The target was a HutD/Ves family protein from Vogesella: MYIIRLLDCPPSTWKNGGGSTRQLLAFPPGASLDNFIYRISVAEVDSDGPFSHFPGIDRSLAILDGDGLALMNGAQLFGTLLAGQPPMAFDGALSLSGLRLGGKVRDFNVMSRRGQASHRCQQLVLDAGSHRVTLPARSLLFVAAGQVQCGEQTLHTLEAGWQDTATELTLHCDGSATLLLASFTLTDGGDD

The starting design was a 64-residue minibinder: MRRRLDPPMLELFVRTWFQLRDQLLARAKNPEERERHERIAGRIRPKLYDFALEEQEEERRRSQ

The binder laid two helices across a patch of strands and loops. Its first helix followed the target from Ala75 through Leu77 and Thr80 to Leu82 and Gln85. Its second covered the target's hydrophobic Met72, Leu99 and Leu101, with charged Asp48, Asp67 and Arg100 nearby. All structures and binding effects described here were computed, not measured. Each mutant was built on the running best and compared with it.

The first mutant changed glutamine 23 to methionine and lysine 47 to leucine. Gln23 had hydrogen-bonded to the target's Thr80, including its backbone. Lys47 had formed a salt bridge with target Asp48, packed against Leu99 and hydrogen-bonded to the backbone of Arg100. The pair rendered the binder far less sticky in the prediction and was dropped. No reliable bound arrangement emerged, so the new contacts were unknown. Removing polar anchors from both helices may have been responsible, though neither change could be blamed individually.

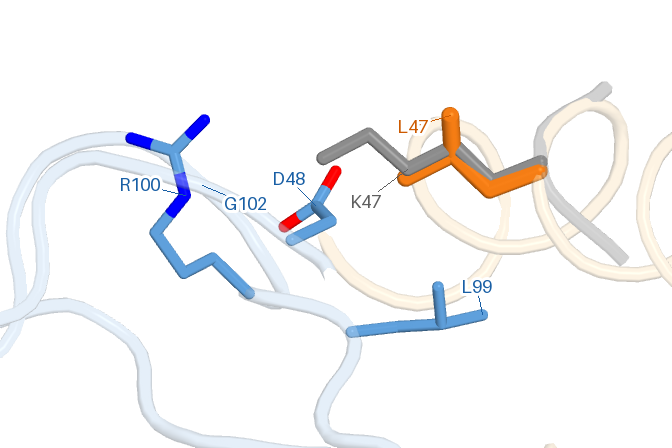
Lysine 47 to leucine, laid onto the earlier design's pose, by target Asp48, Leu99 and Arg100, with the old side chain gray, the new orange and the target blue. Here and below, any dashes link polar atoms that lie close in one sampled model; some don't hold up in repeat predictions, and the text doesn't count them.

Next came phenylalanine 51 to isoleucine with alanine 52 to lysine. Phe51 had rested on the target's Ser97 and Leu99, while Ala52 only grazed its Ala75. Together, the changes appeared to disfavor computed binding and were discarded. Both new residues touched target Ala75, Lys52 bonding to its backbone, but Ile51 lost Ser97. The binder's Leu12 and Thr16 also lost contacts, suggesting that the pair disturbed the first helix's seating.

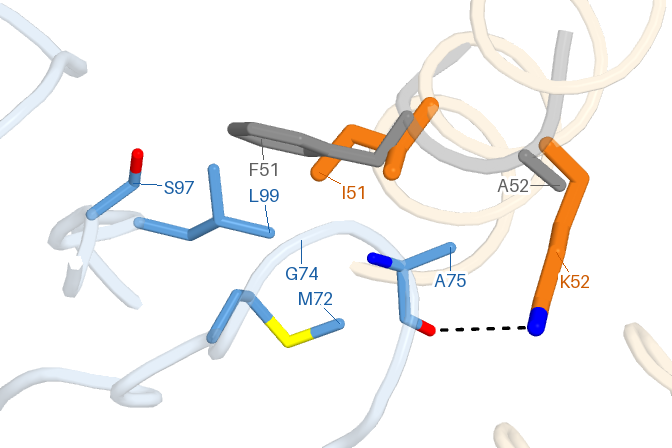
Phenylalanine 51 to isoleucine and alanine 52 to lysine, near target Ala75, Ser97 and Leu99.

Threonine 16 to serine altered a residue that had hydrogen-bonded to the target's Ala75 backbone and leaned on Gln76 and Leu77. Placed in the running best, it shifted predicted binding favorably and was carried forward. Ser16 bonded to the backbones of both Ala75 and Leu77. Serine is threonine without the methyl group, and the smaller side chain probably let the hydroxyl sit better against the target's main chain.

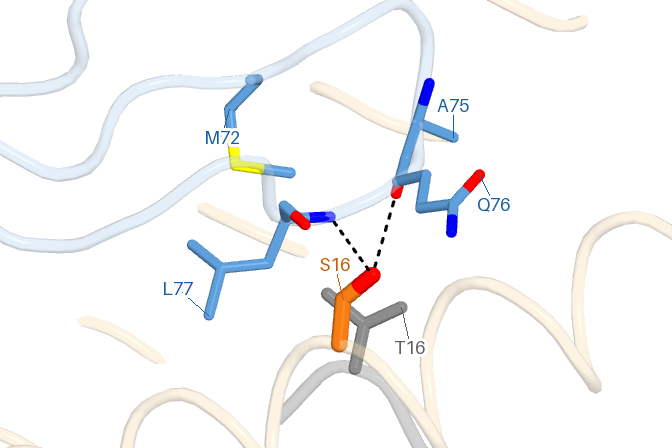
Threonine 16 to serine, beside target Ala75, Gln76 and Leu77.

Leucine 20 to methionine replaced a side chain lying on the target's Leu77 and Thr80. Under this change the modelled interface became neither stronger nor weaker, and leucine stayed. Met20 kept those contacts and reached target Ala70, so either hydrophobic residue seemed to cover the spot adequately.

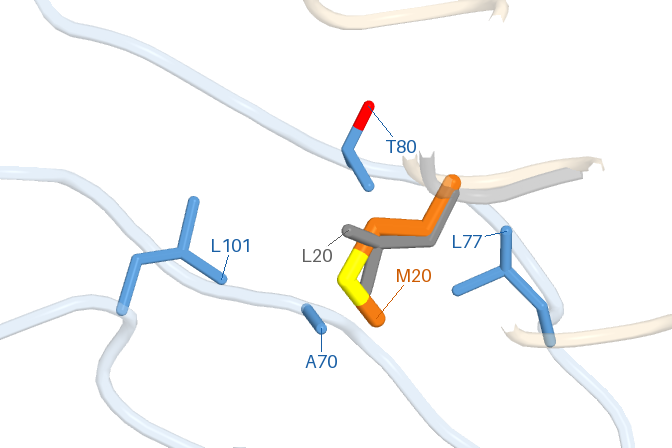
Leucine 20 to methionine, among target Ala70, Leu77 and Thr80.

Arginine 36 to histidine involved a salt bridge to the target's Asp67. The predicted effect on binding was neutral, and the change was not kept. His36 hydrogen-bonded to the same aspartate, which may have sufficed with the binder's Arg43 still supplying positive charge nearby.

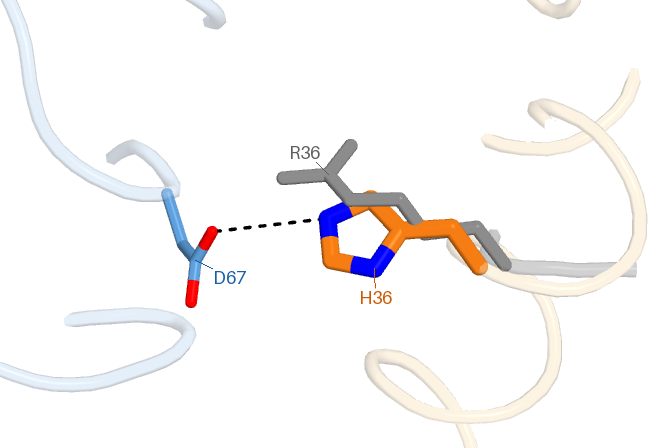
Arginine 36 to histidine, facing target Asp67.

Glutamine 23 to asparagine shortened the amide side chain that bonded to the target's Thr80 and its backbone. The binder came out no more or less sticky in the model, so glutamine remained. Asn23 lost the backbone bond but still hydrogen-bonded to and packed against Thr80, while neighboring contacts rearranged. A shorter amide apparently did enough of the same job.

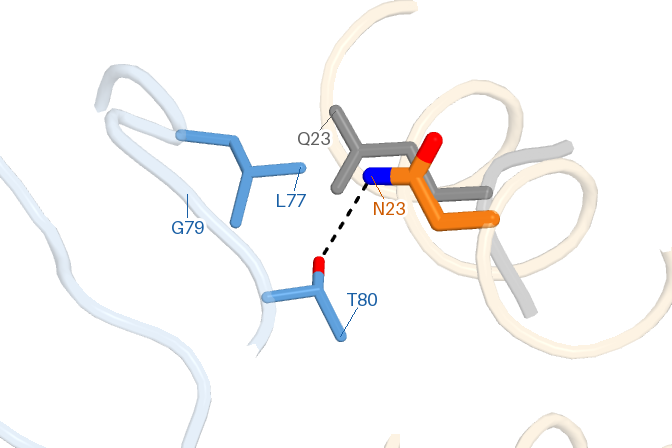
Glutamine 23 to asparagine, near target Leu77, Gly79 and Thr80.

Glutamine 19 to methionine concerned a residue that had scarcely reached the target's Leu77. Taken on its own, it appeared binding-neutral in the prediction and was set aside. Met19 did settle onto Leu77, but a contact at the rim may have buried too little surface to matter.

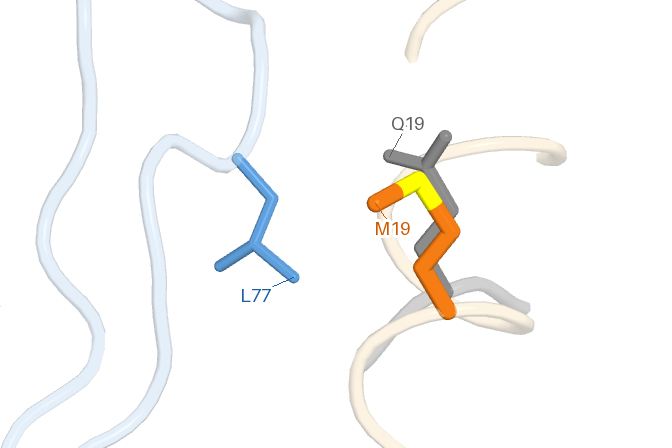
Glutamine 19 to methionine, next to target Leu77.

The next mutant combined methionine 9 to glutamine with phenylalanine 51 to leucine. In the running best, Met9 touched the target's Ala75, and Phe51 covered its Met72, Ser97 and Leu99. The pair left predicted binding where it was and was not adopted. Gln9 made no lasting contact, while Leu51 lay on target Met72, Ala75 and Leu99. Unless the changes offset each other, neither the methionine nor an aromatic ring at 51 was essential.

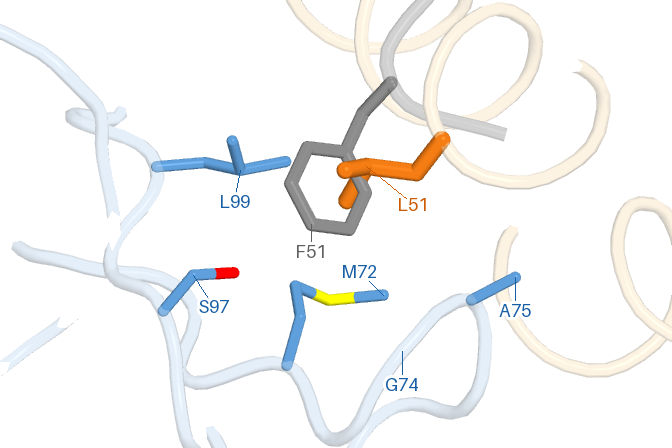
Phenylalanine 51 to leucine, by target Met72, Ala75 and Leu99.

Alanine 52 to isoleucine enlarged a residue that only brushed the target's Ala75. The interface was predicted to become neither stronger nor weaker, and alanine was retained. Ile52 packed against Ala75 while the binder's Met9 lost hold of it, so one contact may simply have replaced another.

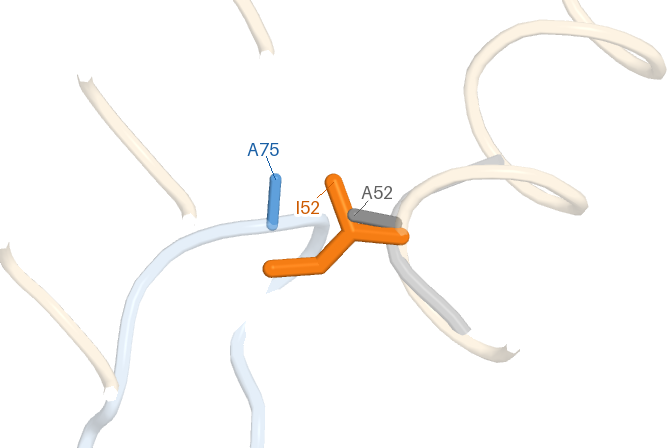
Alanine 52 to isoleucine, beside target Ala75.

Leucine 12 to threonine was then paired with isoleucine 44 to tyrosine. Leu12 had touched the target's Ala75, and Ile44 its Leu101. The computed effect on binding was negative, and both were discarded. Thr12 lay against target Ala75 and Gln76. Tyr44 reached Ala70, Arg100 and Leu101 and bonded to the backbones of Leu99 and Arg100, but the binder's Ile40 lost its packing on target Leu101, as did Lys47 on Asp48. The bulky ring may have displaced its neighbors, although the change at 12 could also have contributed.

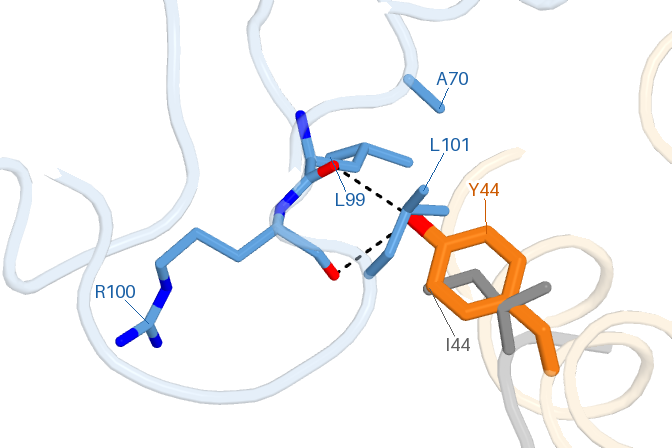
Isoleucine 44 to tyrosine, among target Ala70, Leu99, Arg100 and Leu101.

Another mutant joined isoleucine 44 to methionine with glutamate 55 to valine. Ile44 had sat on the target's Leu101, and Glu55 against its Gly74 and Ala75. The pair rendered the binder stickier in the prediction and entered the running best. Met44 spanned target Leu99 and Leu101, while Val55 kept the glutamate's partners. Flexible methionine may have fitted the leucines better, and valine may have suited an uncharged loop better than a carboxylate did. Neither was tried alone, so the credit belonged to the pair.

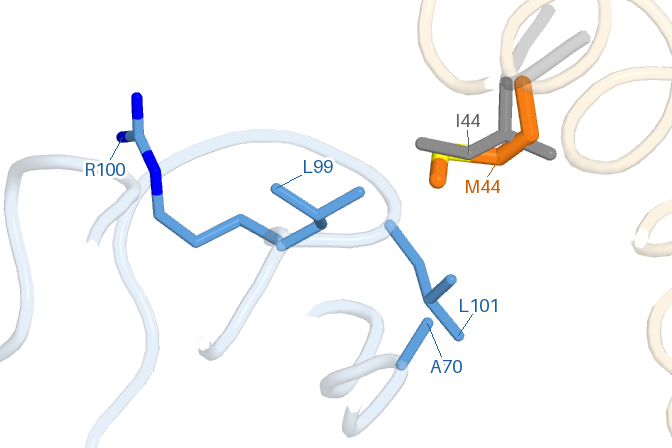
Isoleucine 44 to methionine, by target Leu99 and Leu101.

Arginine 27 to alanine trimmed a residue that had bonded to the target's Thr80 backbone and stretched over Thr80, Leu82 and Gln85. By itself, the change appeared neutral for computed binding and was not kept. Ala27 hardly reached the target, and the binder's Arg43 also lost its bonds to target Asp67 and Leu101. These interactions were perhaps exposed enough for water to replace them cheaply.

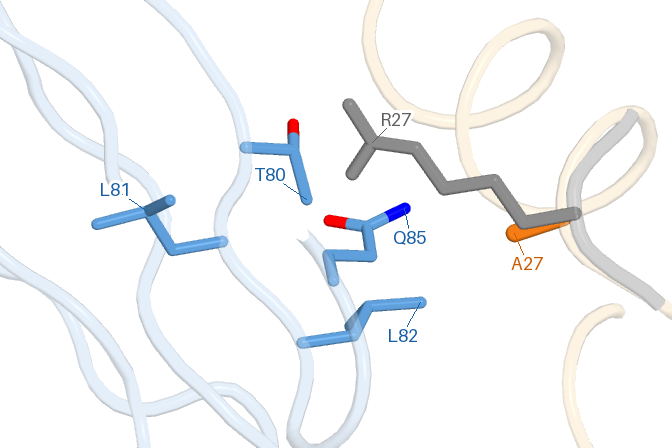
Arginine 27 to alanine, near target Thr80, Leu82 and Gln85.

Serine 16 to leucine revisited the residue bonded to the target's backbone at Ala75 and Leu77. In the running best, it shifted predicted binding unfavorably, so serine stayed. Leu16 packed against target Met72 and Leu77 but had no hydroxyl to make those bonds, and the binder's Met9, Leu48 and Phe51 each lost a contact. The order of serine, threonine, then leucine suggested a tight spot suited to a small hydrogen-bonding group.

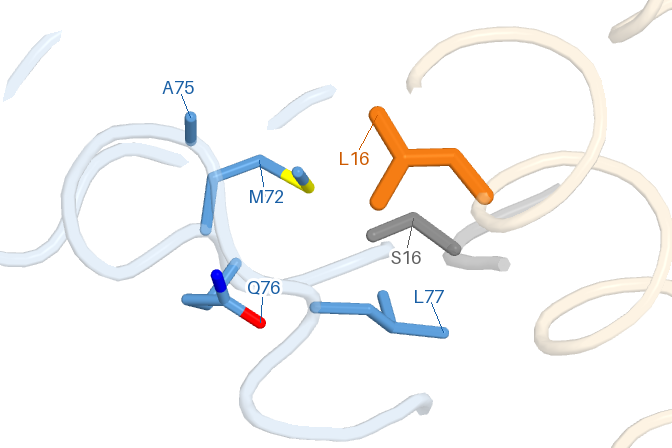
Serine 16 to leucine, among target Met72, Ala75 and Leu77.

Arginine 27 to glutamine returned to the side chain lying across the target's Thr80, Leu82 and Gln85. The modelled interface grew neither stronger nor weaker, and arginine remained. Gln27 touched Leu82 and Gln85 but let go of Thr80. As with alanine, the result suggested that this position contributed little.

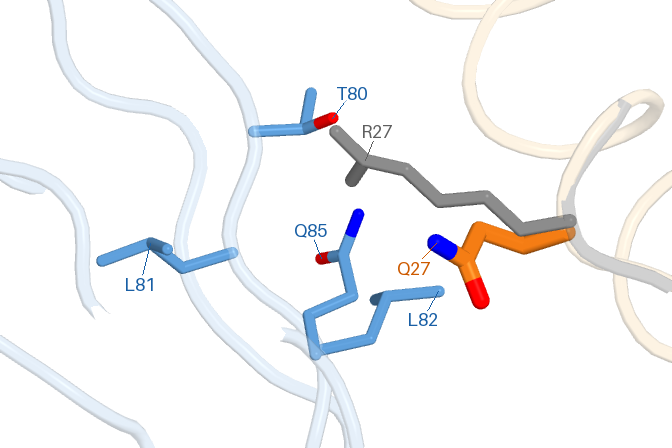
Arginine 27 to glutamine, near target Thr80, Leu82 and Gln85.

Arginine 43 to glutamate reversed the charge of a residue that had formed a salt bridge with the target's Asp67 and bonded to its Leu101 backbone. The predicted effect was neutral, and the change was left behind. Glu43 made no persistent contact. It presumably could face the solvent and avoid the aspartate, which still had the binder's Arg36 as a partner.

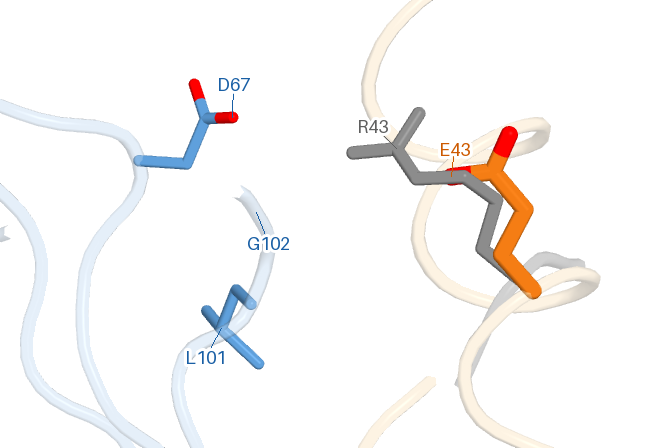
Arginine 43 to glutamate, near target Asp67 and Leu101.

Isoleucine 40 to valine shortened a side chain resting on the target's Leu101. It left the binder no more or less sticky in the model and was not adopted. Val40 only skimmed Leu101, and the binder's Arg43 lost its salt bridge to target Asp67. Coverage of Leu101 by the binder's Met44 may have made the lost packing unimportant.

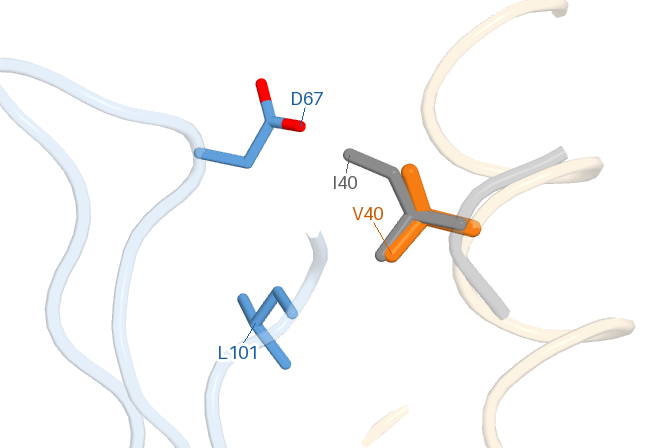
Isoleucine 40 to valine, by target Asp67 and Leu101.

Arginine 27 to alanine was also combined with phenylalanine 51 to histidine. Arg27 had lain on the target's Thr80, Leu82 and Gln85, and Phe51 on its Met72, Ser97 and Leu99. Taken together, the changes appeared binding-neutral in the prediction and were not kept. Ala27 again made little contact, while His51 stayed on target Met72 and Leu99 and hydrogen-bonded to the Gly74 backbone. Since the alanine had been neutral alone, histidine seemed a fair substitute, perhaps because it covered much the same surface.

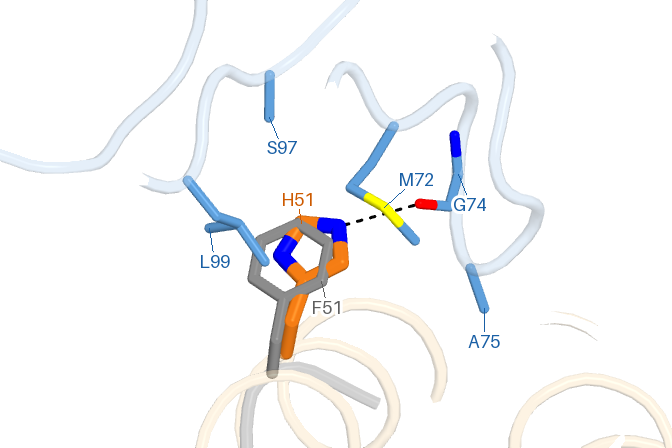
Phenylalanine 51 to histidine, among target Met72, Gly74 and Leu99.

The best design overall carried threonine 16 to serine, isoleucine 44 to methionine and glutamate 55 to valine. It had a confidently modelled interface and was predicted to bind better than the starting design.

Its sequence was: MRRRLDPPMLELFVRSWFQLRDQLLARAKNPEERERHERIAGRMRPKLYDFALEVQEEERRRSQ

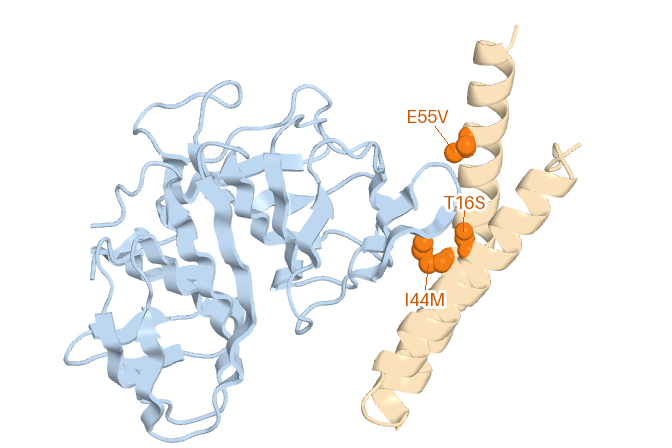
The final complex, with the target pale blue, the binder pale orange and the side chains that differ from the start as orange spheres.

For this target, the predictions favored a small hydroxyl at binder position 16, bonded to the target's backbone at Ala75 and Leu77. They also favored the combination of methionine at 44, over target Leu99 and Leu101, and valine at 55, against Gly74 and Ala75. Position 51 accepted phenylalanine, leucine or histidine, each covering target Met72 and Leu99, and position 20 accepted leucine or methionine. An amide at 23 facing target Thr80 and lysine at 47 facing Asp48 looked worth preserving, since making both hydrophobic brought the largest predicted loss.

The predictions also argued against leucine at 16, tyrosine at 44 paired with threonine at 12, and isoleucine at 51 paired with lysine at 52. The binder's arginines at 27, 36 and 43 were individually replaceable, and extra hydrophobic contact from 19 or 52 brought no computed gain. What the predictions favored was a close fit to the target's exposed backbone and hydrophobic patch, more than added bulk or charge around them.